Antibody Fv mutants against a Fulvivirga HTH domain-containing protein

The target is an HTH domain-containing protein from Fulvivirga, possibly a single domain of it.

Target sequence: MIIGRLLQLEDLIAEKSTGPLEELAEKMEMSIELTKAYIESLEELRDCKIDYSPEYSSFVFKTPC

Starting Fv, numbered sequentially along each chain: VH: QVQLQQSGPRLVRPSQTLSLTCAISGDSVSNGRNEWSWIRQSPSRGLEWLGRTFYNYGWTNYYAVSVKSRITVNPDTSRNQFTLQLNSVTPEDTALYYCARIYSGGPGEPDEYYWGQGTLVTVSS VL: QSALTQPASVSGSPGQSITISCTGTSSDFKNVDLASWYQQHPDKAPKVLLYDTSKRPSGVSSRFSGSKSGNTASLTISGLQAEDQADYHCSSIVNIEQEVFGGGTKLTVL

The two are predicted to dock like this:
Amino acid sequence: MIIGRLLQLEDLIAEKSTGPLEELAEKMEMSIELTKAYIESLEELRDCKIDYSPEYSSFVFKTPC
Amino acid sequence: QVQLQQSGPRLVRPSQTLSLTCAISGDSVSNGRNEWSWIRQSPSRGLEWLGRTFYNYGWTNYYAVSVKSRITVNPDTSRNQFTLQLNSVTPEDTALYYCARIYSGGPGEPDEYYWGQGTLVTVSS
Amino acid sequence: QSALTQPASVSGSPGQSITISCTGTSSDFKNVDLASWYQQHPDKAPKVLLYDTSKRPSGVSSRFSGSKSGNTASLTISGLQAEDQADYHCSSIVNIEQEVFGGGTKLTVL
Repeated sequence: MIIGRLLQLEDLIAEKSTGPLEELAEKMEMSIELTKAYIESLEELRDCKIDYSPEYSSFVFKTPC
Repeated sequence: QVQLQQSGPRLVRPSQTLSLTCAISGDSVSNGRNEWSWIRQSPSRGLEWLGRTFYNYGWTNYYAVSVKSRITVNPDTSRNQFTLQLNSVTPEDTALYYCARIYSGGPGEPDEYYWGQGTLVTVSS
Repeated sequence: QSALTQPASVSGSPGQSITISCTGTSSDFKNVDLASWYQQHPDKAPKVLLYDTSKRPSGVSSRFSGSKSGNTASLTISGLQAEDQADYHCSSIVNIEQEVFGGGTKLTVL
């Protein structure tokens, strides 16, 4: 389900607990390709920017959603 | 308890527009935990997802590549329903059409699935 | 042509376990992601057995289980019963925007 996956992803990013892309894909039980697509969709649907932060070992919001 | 009630014509002529309605009771079409879908089934093509709509900071629609040029799915908050319009139909669009709801549960809760009763639509001259 | 390949038919005896496979068939569907499984008895709407590869909606028996390995999702029915005789369909999410179905599998309980 798209909505539930977007909410899960948004929470993980807000908590700075995604890990790197491969770890995030494992947490979400999805392929890396689909995980990338969800990140891009969340950026579009929320009109925000998401980037990976090595400092936090997590994807983070660069602009508020 | 959520219920989906389908309505619409059962016979459509080739080249016309097929229009179906799915009326919702027990929840709002604009509730952001819902995804609303149209699926059809025919002996020759099996089950075929056609499109979905959902509300998340505005309305989003996704359509199957095979019908993207001909399909529109419209939510209607005032009537609490969503519709399927499929333009320029041919006999290959003859199928049993279902509307469906997928509800996203909270953390640790299962998602729930609800299907309409189905509407058999024949496209024939 | 279905984007997902399922065997056309499978059979089993009461009490046995059976497995139905669902495999991606094109370069655009290299991996089956978030597979769903549907049971359909004659003249009835499909009923969701599994979503997100292995999760069950409320009220679905634990005899139905799901897994994924590479580009193949699997539905396993344990303790096969006469009422399990039905058509079984798989689906997968592709590129978040698309959903595709397999061609279906007819299960016969002997």

All structures and effects described here come from computation, and none has been measured by experiment.

Mutant 1 carries VH Y57→F and VL N95→Q. In the starting parent, the tyrosine rests against target R46 and the asparagine grazes target L34. The pair leaves the predicted hold on the target as it was. Both replacements keep those contacts, suggesting that the tyrosine hydroxyl adds little in this setting. Neither mutation is kept.

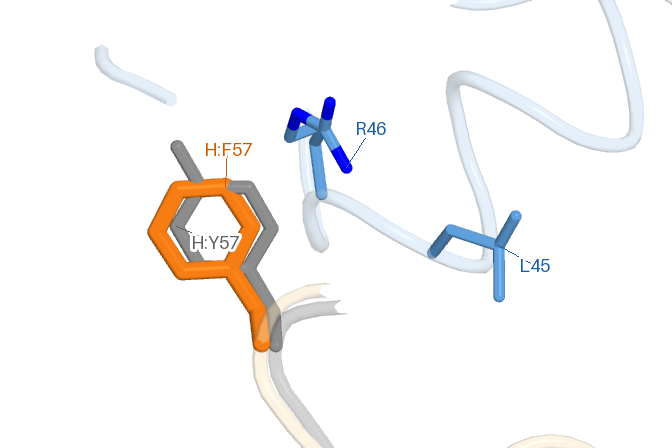
VH Y57→F beside target L45 and R46, with the old side chain gray, the new one orange and target residues blue. Throughout, dashed lines are the polar contacts of just the one model drawn; the description keeps to bonds found in a majority of the models.

Mutant 2 combines VH T60→V, at a residue lying against target L45, with VL I93→L, at one that skims target L34. The predicted affinity class is unaltered, and the parent stays. Valine still meets target L45, while leucine only brushes target I2 and Y38. These swaps preserve size and probably bury little extra surface.

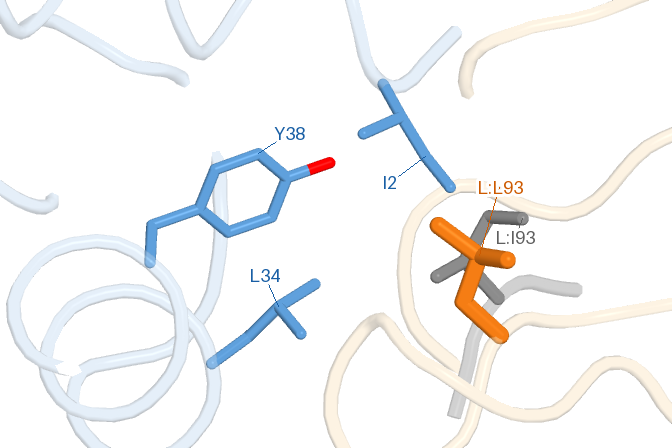
VL I93→L with target I2, L34 and Y38.

Mutant 3 makes VL N31→K, where the asparagine just reaches target S31. The mutation is predicted to be affinity-neutral and is not kept. Lysine finds no lasting partner, so its charge presumably faces solvent.

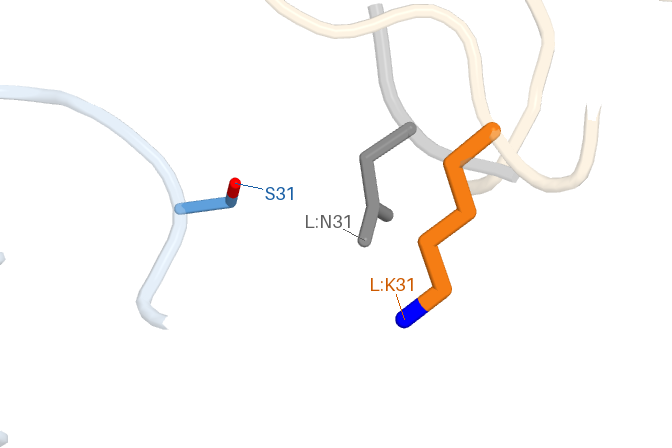
VL N31→K near target S31.

Mutant 4 makes VL I96→P in CDR-L3, where isoleucine sits against target I2 and Y38. The modelled hold is tighter, and this becomes the parent. Proline lies against target A37, Y38 and S41, and VL N31 settles onto target S31, though VH F54 loses target I2. The compact ring probably fits this helix face while restraining the loop.

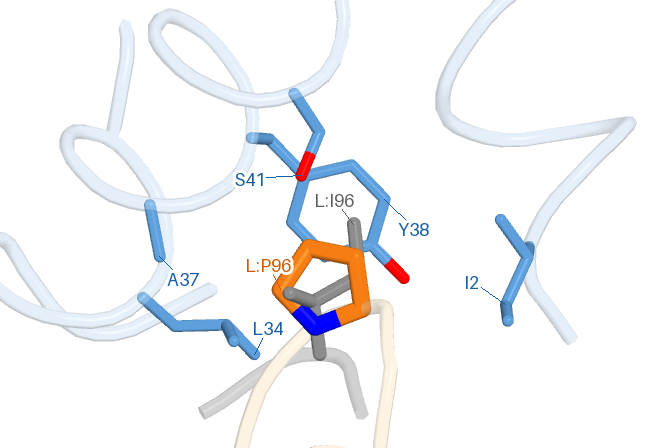
VL I96→P with target I2, A37, Y38 and S41.

Mutant 5 pairs VH S104→R with VL D52→R. The serine contacts target M1, and the aspartate forms a salt bridge with target R5. Predicted affinity is compromised, and both are dropped. The Fv adopts a different pose, with VH R104 hydrogen-bonding to the backbone of target P54 and E55, and VL R52 against target Y56. Added bulk and positive charge near target M1 and R5 may disfavor the original placement.

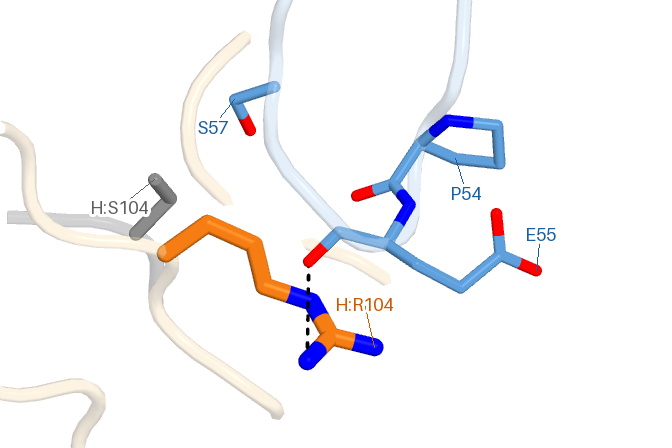
VH S104→R with target P54, E55 and S57, the old binder laid onto the new pose.

Mutant 6 carries VL L34→Y and VL V94→I. The leucine nestles among target R5, M30 and L34, and the valine lightly touches target L34. The pair is computed to be affinity-reducing and is set aside. Tyrosine retains the leucine's contacts and hydrogen-bonds to the backbone of target M28, while isoleucine stays marginal. However, VH D111 loses target M1, and VL K55 loses a salt bridge to target E29. The larger ring may disturb its neighbors.

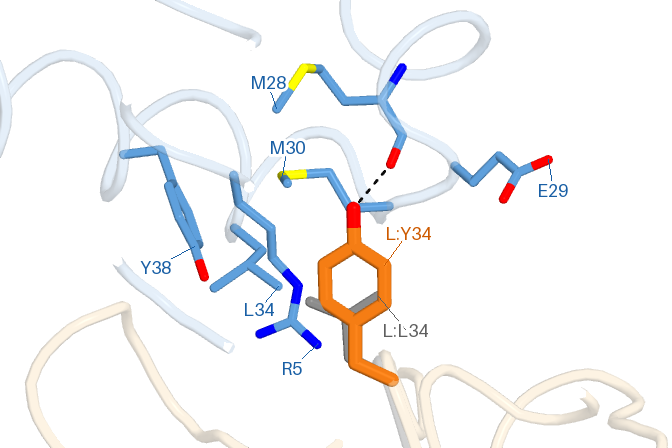
VL L34→Y among target R5, M28, M30 and L34.

Mutant 7 changes the same leucine by VL L34→K and adds VL E97→L, replacing a glutamate close to the like-charged target E44. The predicted hold is looser than the parent's, so neither is kept. Lysine forms a salt bridge with target E29 but sits near the positive target R5. The new leucine meets target I2 and Y38, and VH Y57 loses target R46. Repulsion and the cost of burying lysine may outweigh the gains.

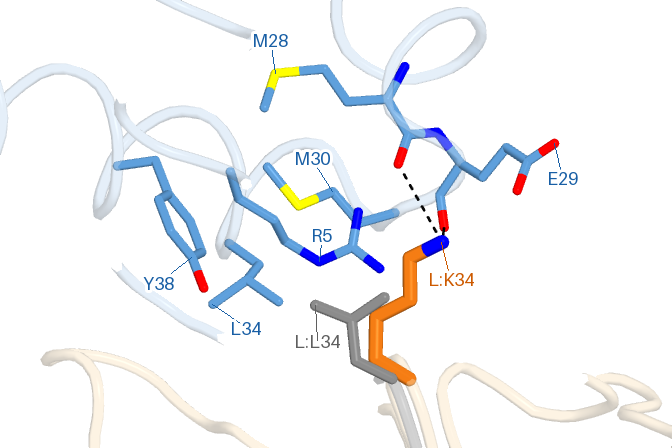
VL L34→K among target R5, E29, M30 and L34.

Mutant 8 makes VH E35→N. This CDR-H1 glutamate lies along target M1, I2 and I3 and hydrogen-bonds to the backbone of the isoleucines. The expected affinity class is unaltered, and glutamate stays. Asparagine loses those bonds and touches only target I3. Compensation may come from VL I93, now against target L34 and Y38, and VL E97, now hydrogen-bonded to target S41.

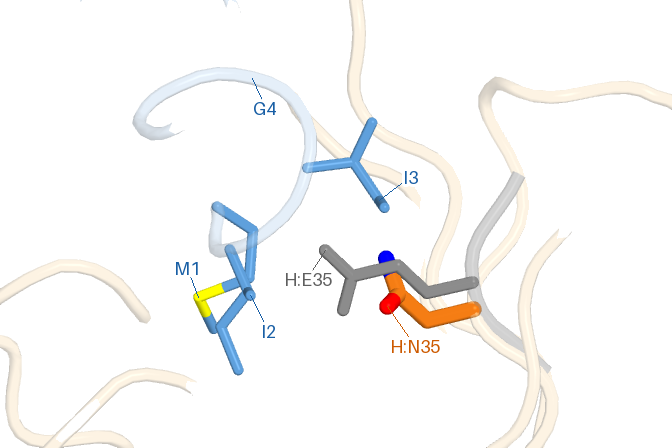
VH E35→N beside target M1, I2, I3 and G4.

Mutant 9 combines VH D111→I and VL D33→L. The VH aspartate contacts target M1, while the VL aspartate hydrogen-bonds to the backbone and side chain of target S31 and touches target L34. The prediction marks the pair as affinity-reducing, and the parent stands. Isoleucine keeps target M1, but leucine makes no stable contact. Its inability to accept hydrogen bonds is a plausible cause, although VL N31 picks up a backbone bond to target S31.

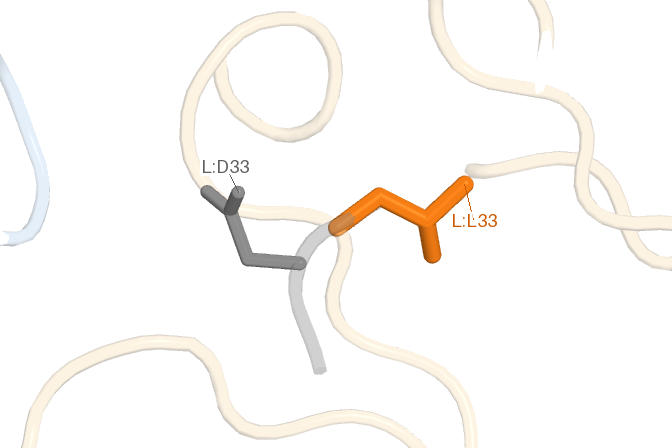
VL D33→L, the old binder laid onto the new pose, with no target residue near enough to draw.

Mutant 10 makes VL L34→F alone, at the leucine among target R5, M30 and L34. This leaves the modelled hold looser, and leucine stays. Phenylalanine keeps those neighbors and adds target E29, but, as with tyrosine, VH D111 loses target M1 and the salt bridge from VL K55 to target E29 disappears. The site seems to prefer a moderately sized aliphatic side chain.

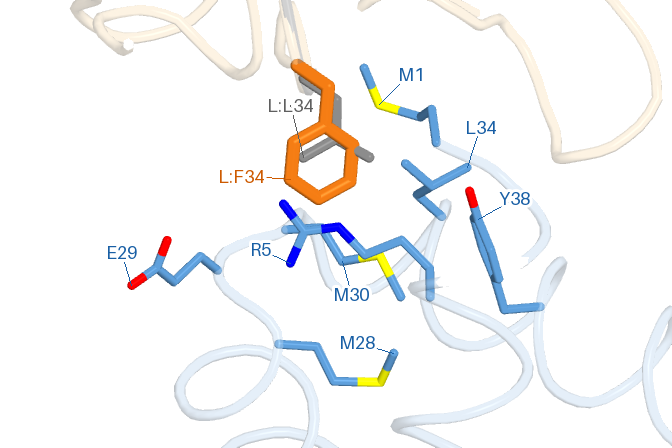
VL L34→F among target R5, E29, M30 and L34.

Mutant 11 pairs VH G32→S, at a residue grazing target I3, with VL P96→L, at the proline against target A37, Y38 and S41. The computed affinity class is compromised, and both are dropped. Serine remains peripheral, and leucine retains only target Y38. VL N31 and VL D33 also stop packing against target S31. Losing the proline's fit is the likelier explanation.

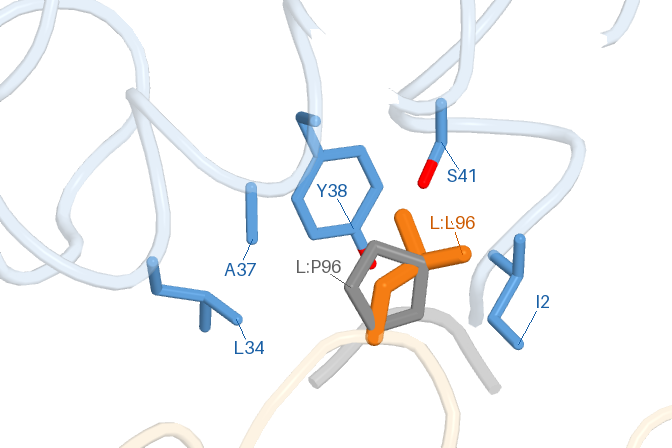
VL P96→L with target A37, Y38 and S41.

Mutant 12 carries VH E35→W and VH F54→V. The glutamate bonds to the backbone of target I2 and I3, and the phenylalanine leans on target I3. The pair is predicted to be strongly affinity-reducing and is discarded. The Fv cannot be placed reliably, so no contacts explain the result. Tryptophan may crowd the target's N-terminus while valine removes nearby support.

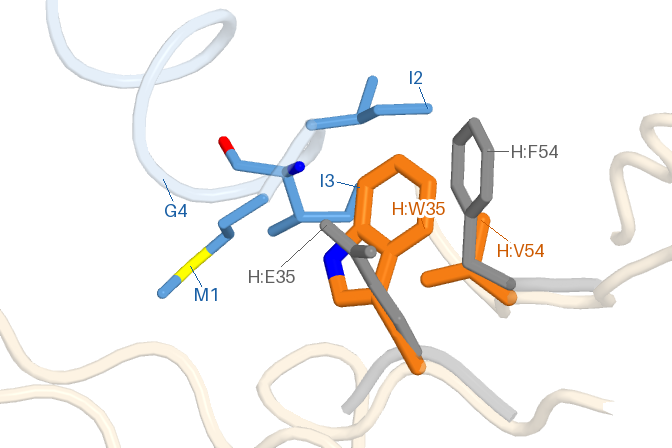
VH E35→W and VH F54→V laid onto the earlier design's pose, with target M1, I2, I3 and G4.

Mutant 13 combines VH N56→Y and VH I102→G. The asparagine touches target I3 and hydrogen-bonds to target R46, and the isoleucine contacts target M1. The predicted hold is tighter, and both mutations enter the parent. Tyrosine spans target L6, E10, L42, L45 and R46 and hydrogen-bonds to target E10, as VH Y57 now does too. Glycine scarcely reaches target M1, but VH Y113 moves against it. Covering the leucine patch between the helices plausibly helps, though neither mutation is tested alone.

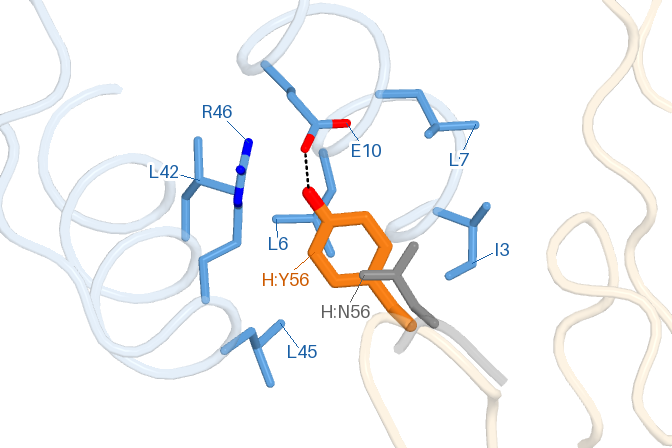
VH N56→Y with target L6, E10, L42, L45 and R46.

Mutant 14 replaces that helix-spanning tyrosine by VH Y56→M and adds VH S104→T, where serine now skims target M1, I3 and G4. The predicted affinity class is unaltered, and the parent stays. Methionine keeps only target L6, while threonine presses against target M1 and G4. A gain at one site may offset a loss at the other, or the tyrosine may matter less than its contacts suggest.

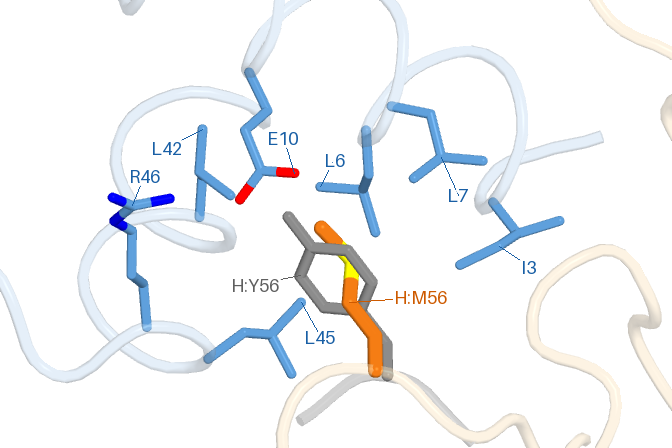
VH Y56→M with target L6, E10, L42 and L45.

Mutant 15 carries VH G102→A and VL E97→K. The glycine hardly meets target M1, and the glutamate sits near target E44. The pair is computed to be affinity-enhancing and becomes the parent. Alanine restores packing against target M1, and lysine forms a salt bridge with target E44. Nearby, VH Y56 trades target R46 for target L7, and VH Y113 leaves target M1. Turning repulsion into attraction and filling a small gap could both contribute.

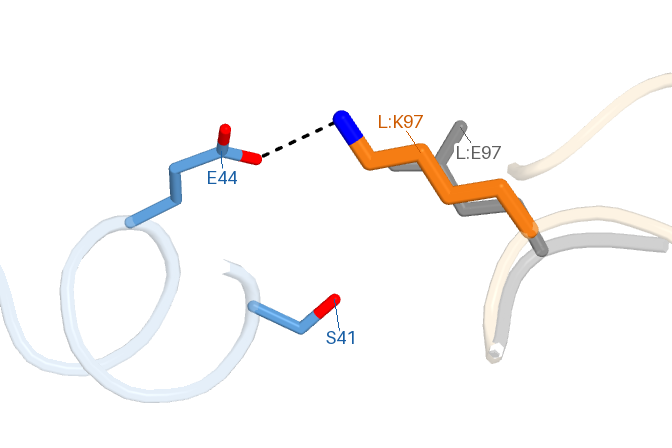
VL E97→K with target S41 and E44.

Mutant 16 pairs VH E35→Q, at the glutamate along target M1, I2 and I3, with VL P96→I, at the proline against target A37, Y38 and S41. The expected hold is looser, and neither is kept. Glutamine preserves the backbone bonds but loses target M1. Isoleucine gains target I2 and L6 but gives up target A37, and VL N31 leaves target S31. Given mutant 4, removing proline probably accounts for at least part of the loss.

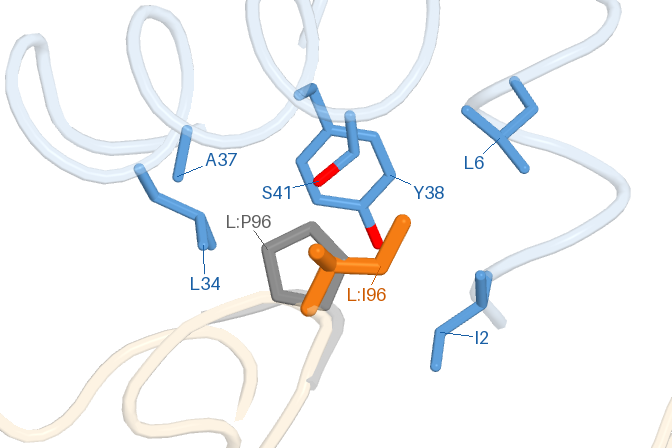
VL P96→I with target I2, L6, A37, Y38 and S41.

The best design is mutant 15, which differs from the start by VH N56→Y, VH I102→A, VL I96→P and VL E97→K. Its predicted binding is far better than the starting Fv's, and its interface is modelled with confidence.

Final sequence: VH: QVQLQQSGPRLVRPSQTLSLTCAISGDSVSNGRNEWSWIRQSPSRGLEWLGRTFYYYGWTNYYAVSVKSRITVNPDTSRNQFTLQLNSVTPEDTALYYCARAYSGGPGEPDEYYWGQGTLVTVSS VL: QSALTQPASVSGSPGQSITISCTGTSSDFKNVDLASWYQQHPDKAPKVLLYDTSKRPSGVSSRFSGSKSGNTASLTISGLQAEDQADYHCSSIVNPKQEVFGGGTKLTVL

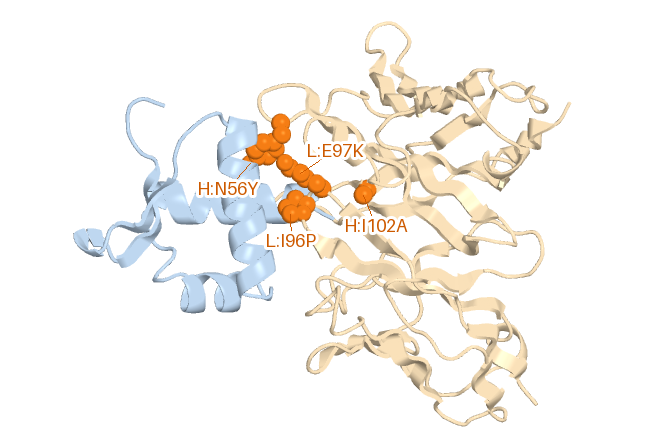
The whole final complex, with the target pale blue, the binder pale orange and side chains that differ from the start as orange spheres.

The predictions favor a binder that wraps the target's N-terminus and covers the adjoining helices. The clearest preferences, each supported by a single mutation, are proline at VL 96 against target A37, Y38 and S41, and leucine at VL 34 among target R5, M30 and L34. Paired mutations support a small side chain at VH 102 beside target M1, a positive charge at VL 97 facing target E44, and a large, mostly nonpolar residue at VH 56 near target L6. Tyrosine there also reaches target E10, although methionine paired with VH T104 fares similarly.

The predictions also favor keeping the aspartates at VL 33 and VL 52, which engage target S31 and R5 respectively, though neither is changed in isolation. VH 35 suits a polar residue along the N-terminus, either glutamate or asparagine. Conservative swaps at VH 57, VH 60, VL 93 and VL 95 bring no predicted gain in the pairs tried. The results argue against aromatic rings or lysine at VL 34, leucine or isoleucine at VL 96, leucine at VL 33, arginines together at VH 104 and VL 52, and above all tryptophan at VH 35 combined with valine at VH 54.